The target was N-glycosylase/DNA lyase, possibly a single domain of it.

Target sequence: MRELKGVRFKKNKAKYIIEARKTFTRENEIRIKSVISSFSDSKKAREWLVKNVKGMGYKEASHFLRNIGFGEDLAILDRHILKNLRLLGVIEDIPKTLTKKRYMEIENKMRKFSRKIGIPLSHLDLLFWSKETGEIFK

Starting nanobody, numbered sequentially along its chain: EVQLVESGGGLVQAGGSLRLSCAASGSSFRLLASRWYRQAPGKQRELVASIFGDGDTIYVDSVKGRFTISRDNAENTLYLQMNSLKPEDTAVYYCWDLRRSGGLYYYWGQGTQVTVSS

The two are predicted to dock like this:
């Protein structure tokens, strides 16, 4: 269900699908989806992808899992999302390199914040992309 | 569009108290969180305290037990009660709101100066 109000979701979704295809052939995609279906835990599925799919980091794996409906509680920590997390005080600084340890730490902080404000994590990142978010100085 | 106006700053001697206010106007947007930040000369702006829509509060360690954040929703006003003030509390204090109306909106006030003399 949960169509995101005020978000131009279809363009972002199409872009994510195109980017995922750059990583996979059709046969590999079918095989990977079969393997992913065996996981009940999306975090474990993400670890498998990062380890077993060439060129896939945590951001790309999270994006792929989101696109197939299995990554609702995984953060996609691109530059825009990190900028908004800093502006909202969820993180103090944007790291120059996003190691596994840093990725998990920031994802956990984002998840805690999303619960405190009552907005699911997957919805929160789409709101950051909606251009309806702003900061106003007098 | 929401506008935030701080007041209540000034000069106070160490050990004294001040109560800061932040009046919000133009708001039909749902309040998700409000905060006080402060910025001392030559330093980065830092969080002081947060209050969420459910009333839950968070404080930075350096102000716990001395500062109290609160909100009067009927008056659309955020407060910071500052007791046992120290010279280290000298800064410009800013209020901040996070609100939702379709998208997310965050707003800053222009700041109010607090100066604590020894």
């Amino acid at each position: 269900m949960r169509e995101l109000k005020g978000v131009r979701f279809k363009k972002n979704k199409a872009k994510y699908i195109i980017e995922a295809r750059k990583t996979f052939t059709r046969e590999n995609e079918i095989r990977i989806k079969s393997v992913i279906s065996s996981f009940s835990d999306s975090k474990k599925a993400r670890e498998w992808l990062v380890k077993n799919v060439k060129g896939m980091g945590y951001k790309e794996a999270s994006h792929f899992l989101r696109n197939i409906g299995f990554g609702e509680d995984l953060a996609i920590l691109d530059r825009h999302i990190l900028k908004n997390l800093r502006l909202l005080g969820v993180i103090e600084d944007i790291p120059k390199t996003l190691t596994k340890k840093r990725y998990m730490e920031i994802e956990n902080k984002m998840r805690k914040f999303s619960r405190k404000i009552g907005i699911p994590l997957s919805h929160l990142d789409l709101l950051f992309w909606s251009k309806e978010t702003g900061e106003i100085f007098k | 569009e929401v506008q935030l106006v701080e007041s209540g700053g000034g000069l106070v001697q160490a050990g004294g108290s001040l109560r800061l206010s932040c009046a919000a106007s133009g708001s039909s947007f749902r309040l998700l969180a409000s905060r006080w930040y402060r910025q001392a000369p030559g330093k980065q702006r830092e969080l002081v305290a947060s209050i969420f829509g459910d009333g839950d509060t968070i404080y930075v360690d350096s102000v716990k037990g001395r500062f109290t954040i609160s909100r009067d929703n009927a008056e659309n006003t955020l407060y910071l009660q500052m007791n046992s003030l120290k010279p280290e509390d000298t800064a410009v204090y800013y209020c901040w709101d996070l609100r939702r109306s379709g998208g997310l909106y965050y707003y800053w006030g222009q700041g109010t100066q607090v100066t604590v003399s020894s």

All structures and outcomes here were computed rather than measured, with each effect inferred by comparing predicted interfaces.

## Round 1: Four mutations in CDR3

The nanobody received Arg100→Gly, Leu104→Lys, Tyr105→Asn and Tyr107→Trp. On the target, Arg100 had contacted Ile119 and Leu127, and Tyr105 had contacted Glu132. Leu104 had lain against Leu127, Phe128 and Thr133, with a backbone hydrogen bond to Gly134. Tyr107 had no stable partner.

Judged against the starting design, the variant's predicted hold was far looser, and no reliable binding arrangement emerged. Putting charged lysine against a hydrophobic patch was one plausible cause. The starting sequence remained the working design.

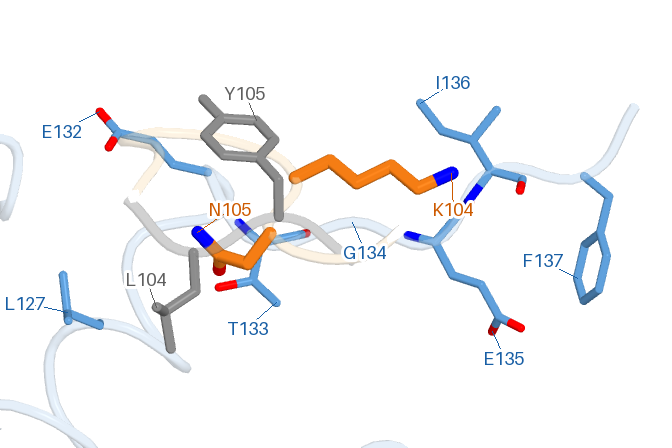
Leu104→Lys and Tyr105→Asn overlaid on the earlier pose near target Leu127 and Glu132 to Phe137, with old side chains gray, new ones orange and target residues blue. These views use one predicted model apiece and draw its polar contacts as dashes; a bond that most other predictions lack is treated as absent in the text.

## Round 2: Positions 53 and 100

Gly53→Arg changed a CDR2 residue with no regular contact, while Arg100→Leu changed the one resting on target Ile119 and Leu127.

The pair was a predicted gain for binding and became the working design. Arg53 packed against target Ile117, and Leu100 kept Leu127. Nanobody Leu32 reached target Ile119, Phe52 reached Phe113, and Asp54 formed a backbone hydrogen bond with Lys116. Phe52 and Leu98 left target Ile117, and Leu104 lost its bond to Gly134. Leucine probably suited the nonpolar surface better than arginine, although neither mutation was tested alone.

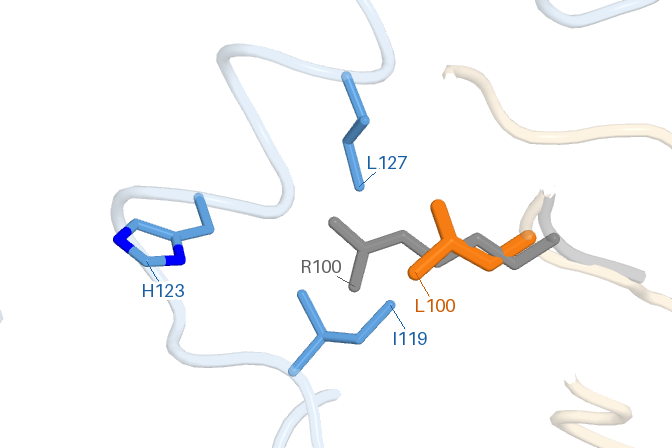
Arg100→Leu beside target Ile119, His123 and Leu127.

## Round 3: Two charged residues

Arg35→Glu in CDR1 replaced a hydrogen-bond donor to the backbone of target Leu88. Asp56→Tyr in CDR2 replaced the salt-bridge partner of target Lys116.

The predicted outcome was a large loss of affinity, and the variant was dropped. It could not be placed with confidence, perhaps because glutamate could not donate arginine's hydrogen bond and tyrosine could not balance lysine's charge.

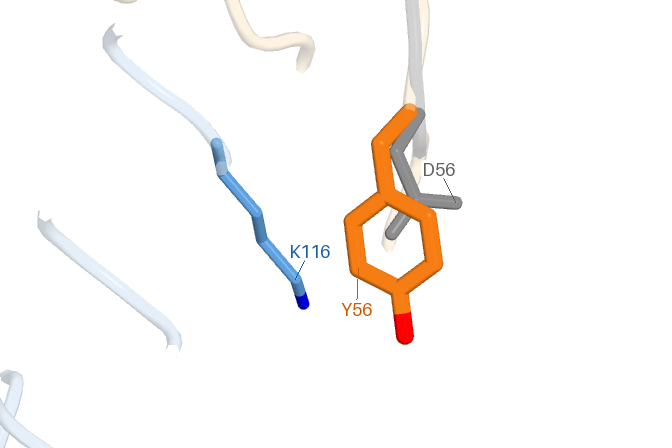
Asp56→Tyr overlaid on the earlier pose beside target Lys116.

## Round 4: Position 53 and CDR3

The mutations were Arg53→Lys, Leu104→Lys, Tyr106→Asp and Tyr107→Ser. Arg53 had contacted target Ile117, and Leu104 had covered Leu127, Phe128 and Thr133. Tyr106 had only grazed target Leu87, Leu88, Glu135 and Phe137, while Tyr107 had no consistent partner.

Against the working design, the modelled grip was far weaker, so nothing was kept. Again there was no dependable pose, and Lys104, shared with round 1, was a natural suspect.

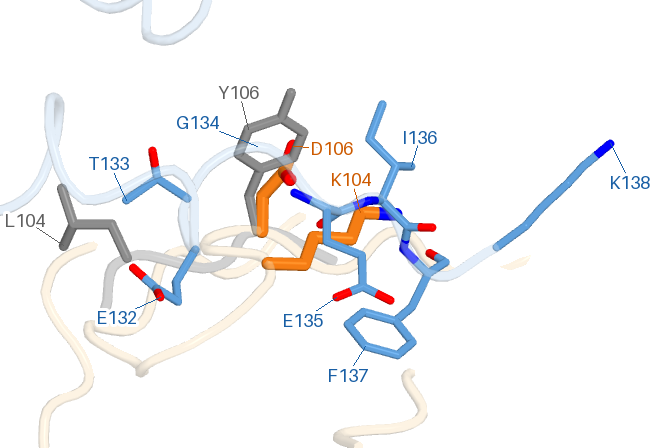
Leu104→Lys and Tyr106→Asp overlaid on the earlier pose along target Glu132 to Lys138.

## Round 5: Positions 56 and 58

Asp56→Ser and Ile58→Asp both lay in CDR2. Asp56 had formed the salt bridge to target Lys116, which Ile58 had merely brushed.

This was a computed gain for binding, and both mutations entered the working design. Asp58 took over the salt bridge, leaving Ser56 in faint contact. The carboxylate may have met the lysine more comfortably from its new position.

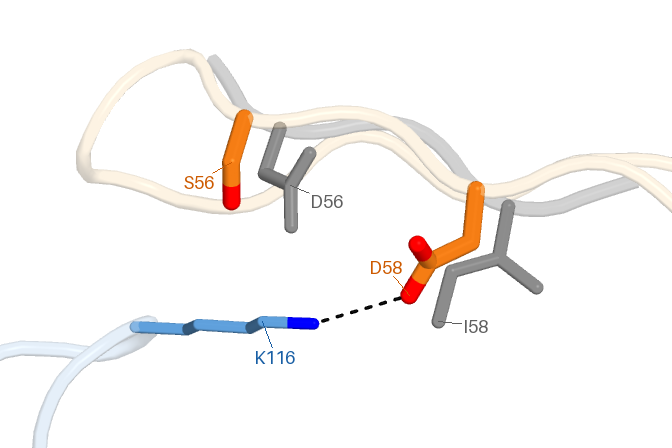
Asp56→Ser and Ile58→Asp around target Lys116.

## Round 6: Four hydrophobic residues

This round combined Phe52→Leu, Leu98→Asn, Leu104→Lys and Tyr106→Arg. On the target, Phe52 had packed against Phe113 and Lys116, Leu98 against Leu88, Leu104 against Leu127 and Phe128, and Tyr106 against Phe137.

The prediction was a steep fall in affinity, and the working design stood. No trustworthy complex emerged. Shrinking one nonpolar side chain and making three others polar or charged probably removed too much hydrophobic packing.

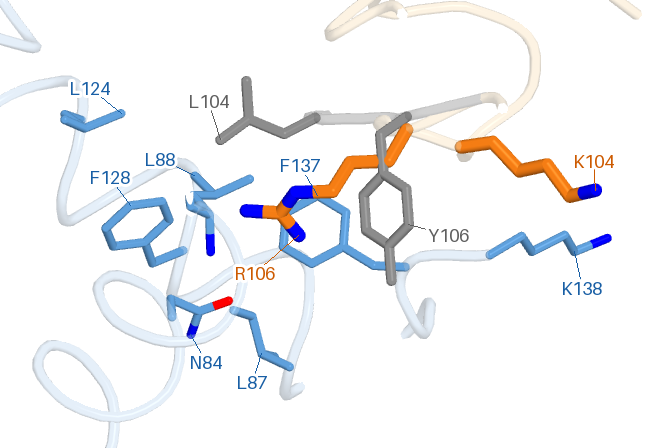
Tyr106→Arg and Leu104→Lys overlaid on the earlier pose near target Leu88, Leu124, Phe128 and Phe137.

## Round 7: Mutations in all three loops

The variant carried Arg35→Thr, Phe52→Tyr, Ser56→Gly and Tyr105→Glu. Arg35 had bonded to the backbone of target Leu88, and Phe52 had rested on Phe113 and Lys116. Ser56 had skimmed that lysine, and Tyr105 by now had no steady partner.

Its predicted hold was looser than the working design's, and it was set aside. Tyr52 preserved the packing, but Thr35, Gly56 and Glu105 made no lasting contacts. The nanobody shifted, bringing its Tyr106 onto target Lys131. Threonine was probably too short to replace arginine's hydrogen bond.

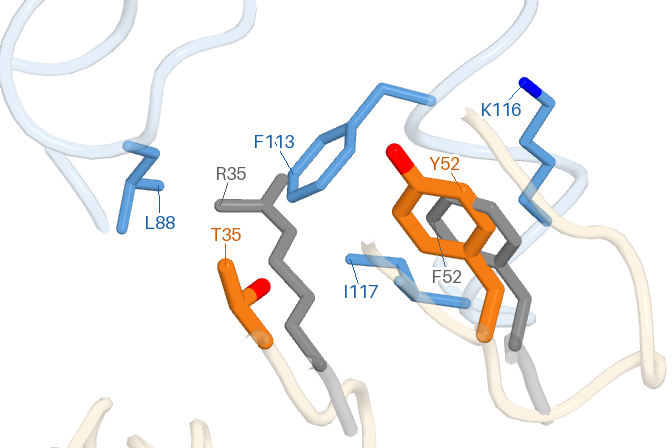
Phe52→Tyr and Arg35→Thr near target Leu88, Phe113, Lys116 and Ile117.

## Round 8: Positions 54 and 102

Asp54→Asn altered a CDR2 residue that packed against target Lys116 and bonded to it backbone to backbone. Gly102→Asp altered a CDR3 residue in slight contact with target Leu127 and Ser130.

The pair was a non-event for predicted binding and was not kept. Asn54 retained both interactions, while Asp102 found no partner. A main-chain hydrogen bond needs no side-chain charge, which likely explained the tolerance at 54.

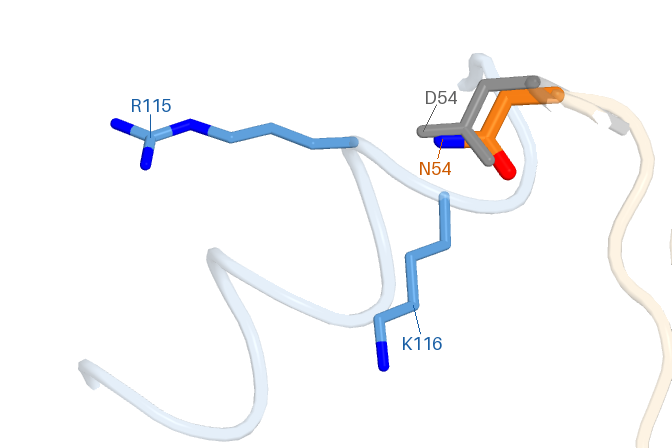
Asp54→Asn beside target Arg115 and Lys116.

## Round 9: Two tryptophans

Leu32→Trp in CDR1 replaced the residue against target Ile117 and Ile119. Leu104→Trp replaced the one against target Leu127 and Phe128.

The expected outcome was a large loss of affinity, leaving the working design unchanged. The variant had no convincing pose. Tryptophan is hydrophobic but much bulkier than leucine, so one or both sites may have lacked room.

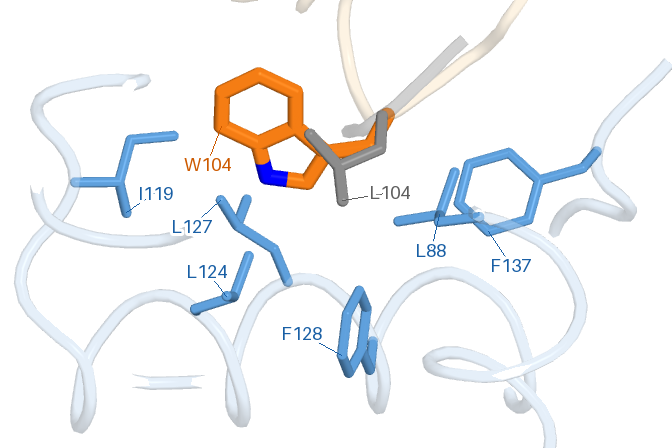
Leu104→Trp overlaid on the earlier pose near target Leu88, Leu124, Leu127 and Phe128.

## Round 10: Positions 32 and 53

Leu32→Phe accompanied Arg53→Lys. Leu32 had contacted target Ile117 and Ile119, while Arg53 had packed on Ile117 and shared a backbone hydrogen bond with Lys116.

Compared with the working design, the modelled hold was much looser, and the pair was discarded. Phe32 still touched both isoleucines and Lys53 still touched Ile117, but the backbone bond disappeared. The larger ring may have displaced the neighboring loop, though the contacts hardly explained so large a drop.

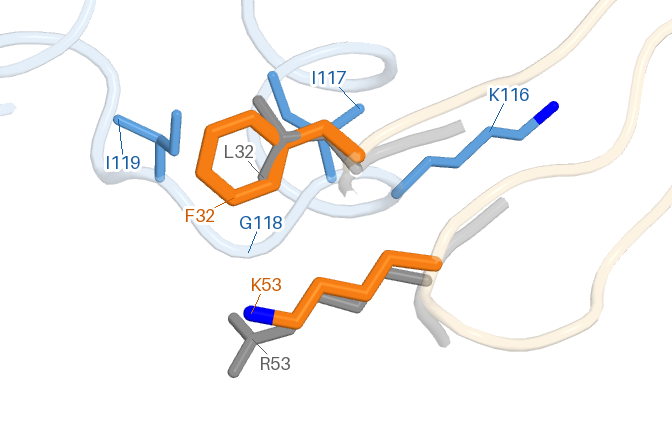
Leu32→Phe and Arg53→Lys along target Lys116 to Ile119.

## Round 11: Positions 35, 58, 104 and 105

The mutations were Arg35→Thr, Asp58→Asn, Leu104→Ile and Tyr105→Trp. On the target, Arg35 had bonded to the Leu88 backbone, Asp58 had paired with Lys116, and Leu104 had packed against Leu127 and Phe128. Tyr105 had been unengaged.

Together they were a heavy predicted loss for binding and were not retained. Ile104 kept its packing, but Thr35, Asn58 and Trp105 had no stable contacts. In a shifted pose, nanobody Tyr37 bonded to the backbone of target Leu87, and Tyr106 reached Asn84 and Leu87. These additions apparently could not replace the two lost polar anchors.

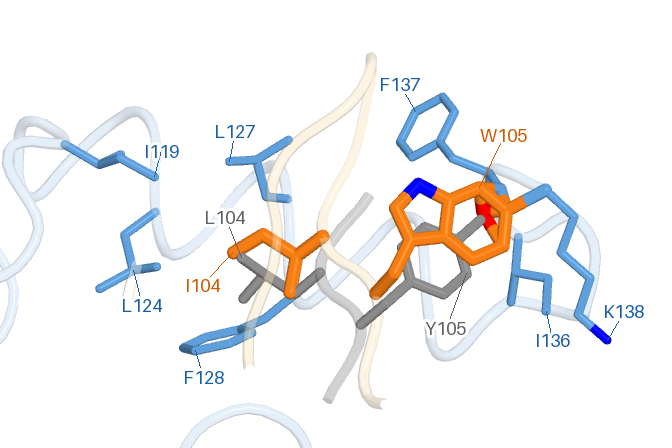
Leu104→Ile and Tyr105→Trp near target Leu127, Phe128 and Ile136 to Lys138.

## Round 12: Three charges and a ring

This round introduced Leu32→Glu, Ser56→Glu, Trp96→Arg and Leu100→Phe. On the target, Leu32 had covered Ile117 and Ile119, Ser56 had grazed Lys116, Trp96 had lain on Leu88, and Leu100 on Leu127.

Affinity was predicted to fall sharply, and the working design stayed. No pose was credible, plausibly because the charges at 32 and 96 would have faced nonpolar side chains.

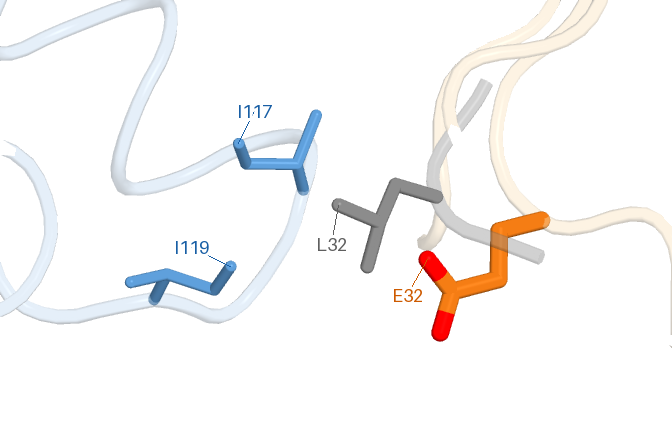
Leu32→Glu overlaid on the earlier pose beside target Ile117 and Ile119.

## Round 13: Positions 53 and 106

Arg53→Ser shortened the residue that packed on target Ile117 and bonded to the Lys116 backbone. Tyr106→Asp removed the ring against target Phe137.

The predicted hold was neither firmer nor looser than the working design's, and neither mutation was adopted. Ser53 bonded to the backbones of target Lys116 and Ile117, nanobody Arg30 bonded to that of Gly118, and Asp106 only brushed Lys131. New hydrogen bonds may have offset the lost packing. This tolerance strengthened the suspicion that Lys104, rather than Asp106, had harmed round 4.

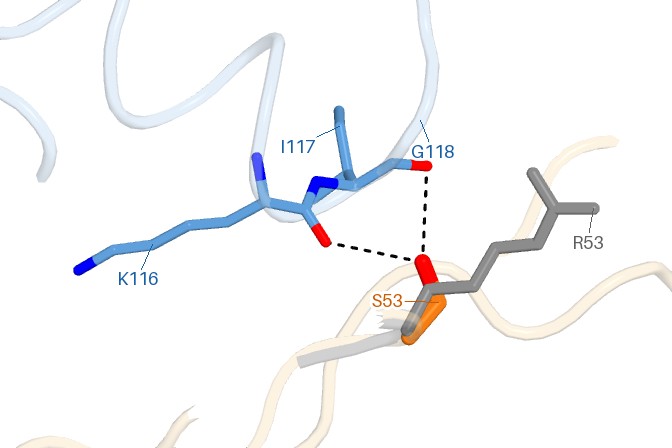
Arg53→Ser beside target Lys116, Ile117 and Gly118.

## Round 14: Positions 28, 52, 102 and 106

The variant combined Ser28→Asn, Phe52→Tyr, Gly102→Arg and Tyr106→Ser. Ser28 in CDR1 had no regular partner. On the target, Phe52 had contacted Phe113 and Lys116, Gly102 had skimmed Leu127 and Ser130, and Tyr106 had rested on Phe137.

The set was a predicted gain for binding and became the working design. Asn28 stayed unengaged, and Tyr52 kept the same partners. Arg102 formed a salt bridge with target Glu132, while Ser106 packed against Ile136 and bonded to the Glu135 and Ile136 backbones. Nanobody Leu104 gained hydrogen bonds to target Thr133 and Gly134, and Tyr105 gained one to the Glu132 backbone. A complementary charge and a smaller side chain probably let CDR3 settle along this target loop, though their contributions were not separated.

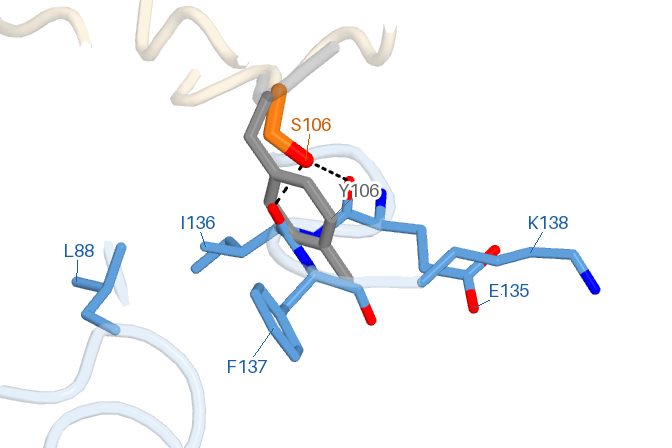
Tyr106→Ser near target Leu88 and Glu135 to Lys138.

## Round 15: Positions 52 and 53

Tyr52→Phe removed a hydroxyl from the ring against target Phe113 and Lys116. Arg53→Lys changed the residue contacting target Ile117 and the Lys116 backbone.

The predicted outcome was essentially no change in affinity, so the working design was retained. Both residues kept their contacts, suggesting that the hydroxyl mattered little. Since lysine was tolerated here, Phe32 became the likelier cause of the loss in round 10.

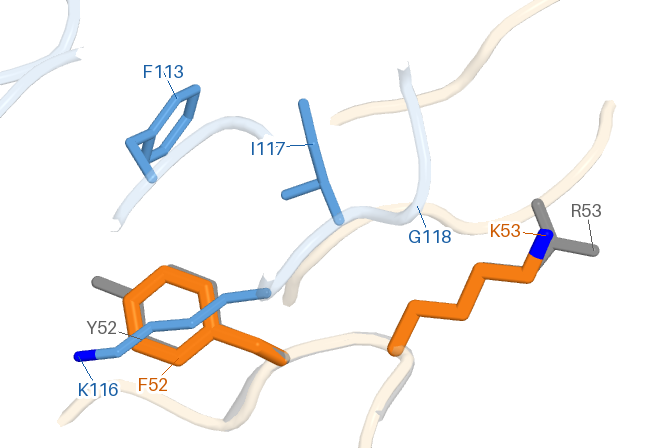
Tyr52→Phe and Arg53→Lys beside target Phe113 and Lys116 to Gly118.

## Round 16: Two branched side chains

Leu32→Ile changed the residue spanning target Ile117 and Ile119. Ser106→Thr changed the one packing on target Ile136 and bonding to the Glu135 and Ile136 backbones.

Judged against the working design, the computed hold was looser, and the pair was dropped. Ile32 reached only Ile117, Thr106 kept its packing but lost its hydrogen bonds, and nanobody Tyr105 left target Gly134. Branching close to the backbone may have spoiled the fit at either site.

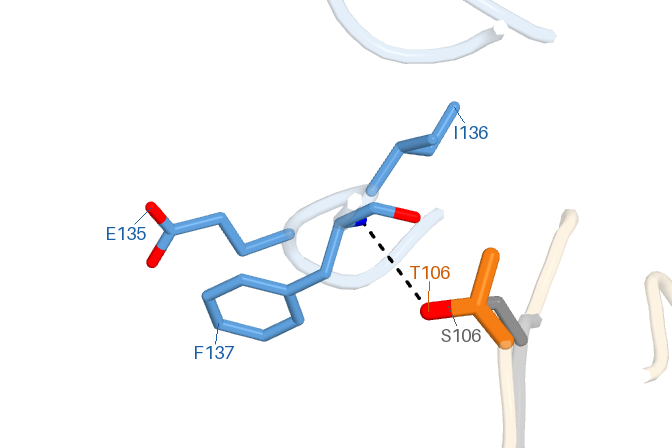
Ser106→Thr beside target Glu135, Ile136 and Phe137.

## What the predictions favored

The best design came from round 14, with a confidently modelled interface and far better predicted binding than the start. It carried Ser28→Asn, Phe52→Tyr, Gly53→Arg, Asp56→Ser, Ile58→Asp, Arg100→Leu, Gly102→Arg and Tyr106→Ser.

Final sequence: EVQLVESGGGLVQAGGSLRLSCAASGSNFRLLASRWYRQAPGKQRELVASIYRDGSTDYVDSVKGRFTISRDNAENTLYLQMNSLKPEDTAVYYCWDLRLSRGLYSYWGQGTQVTVSS

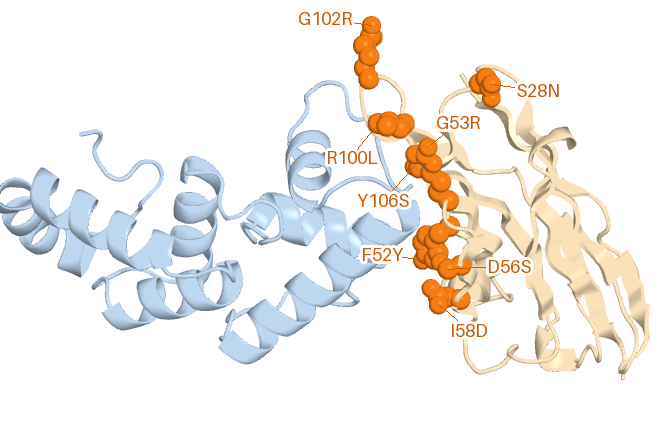
The final complex, with the target pale blue, the nanobody pale orange and side chains differing from the start as orange spheres.

The predictions favored nonpolar cover for the target's helices: nanobody Leu32 on Ile117 and Ile119, phenylalanine or tyrosine at 52 on Phe113, Trp96 and Leu98 on Leu88, Leu100 on Leu127, and Leu104 on Leu127 and Phe128. Framework Trp108, never varied, covered target Phe137 and Lys138.

Around that core, they favored a long donor, Arg35, for the backbone of target Leu88, an acid at 58 for target Lys116, and arginine at 102 for target Glu132. A small serine at 106 suited the target loop's backbone, while positions 53 and 54 tolerated some variation.

Because mutations always came in groups, the cautions remained inferences. The predictions argued against charge or extra bulk at 32 and 104, branching near the backbone at 32 or 106, and giving up either Arg35 or the salt bridge to target Lys116.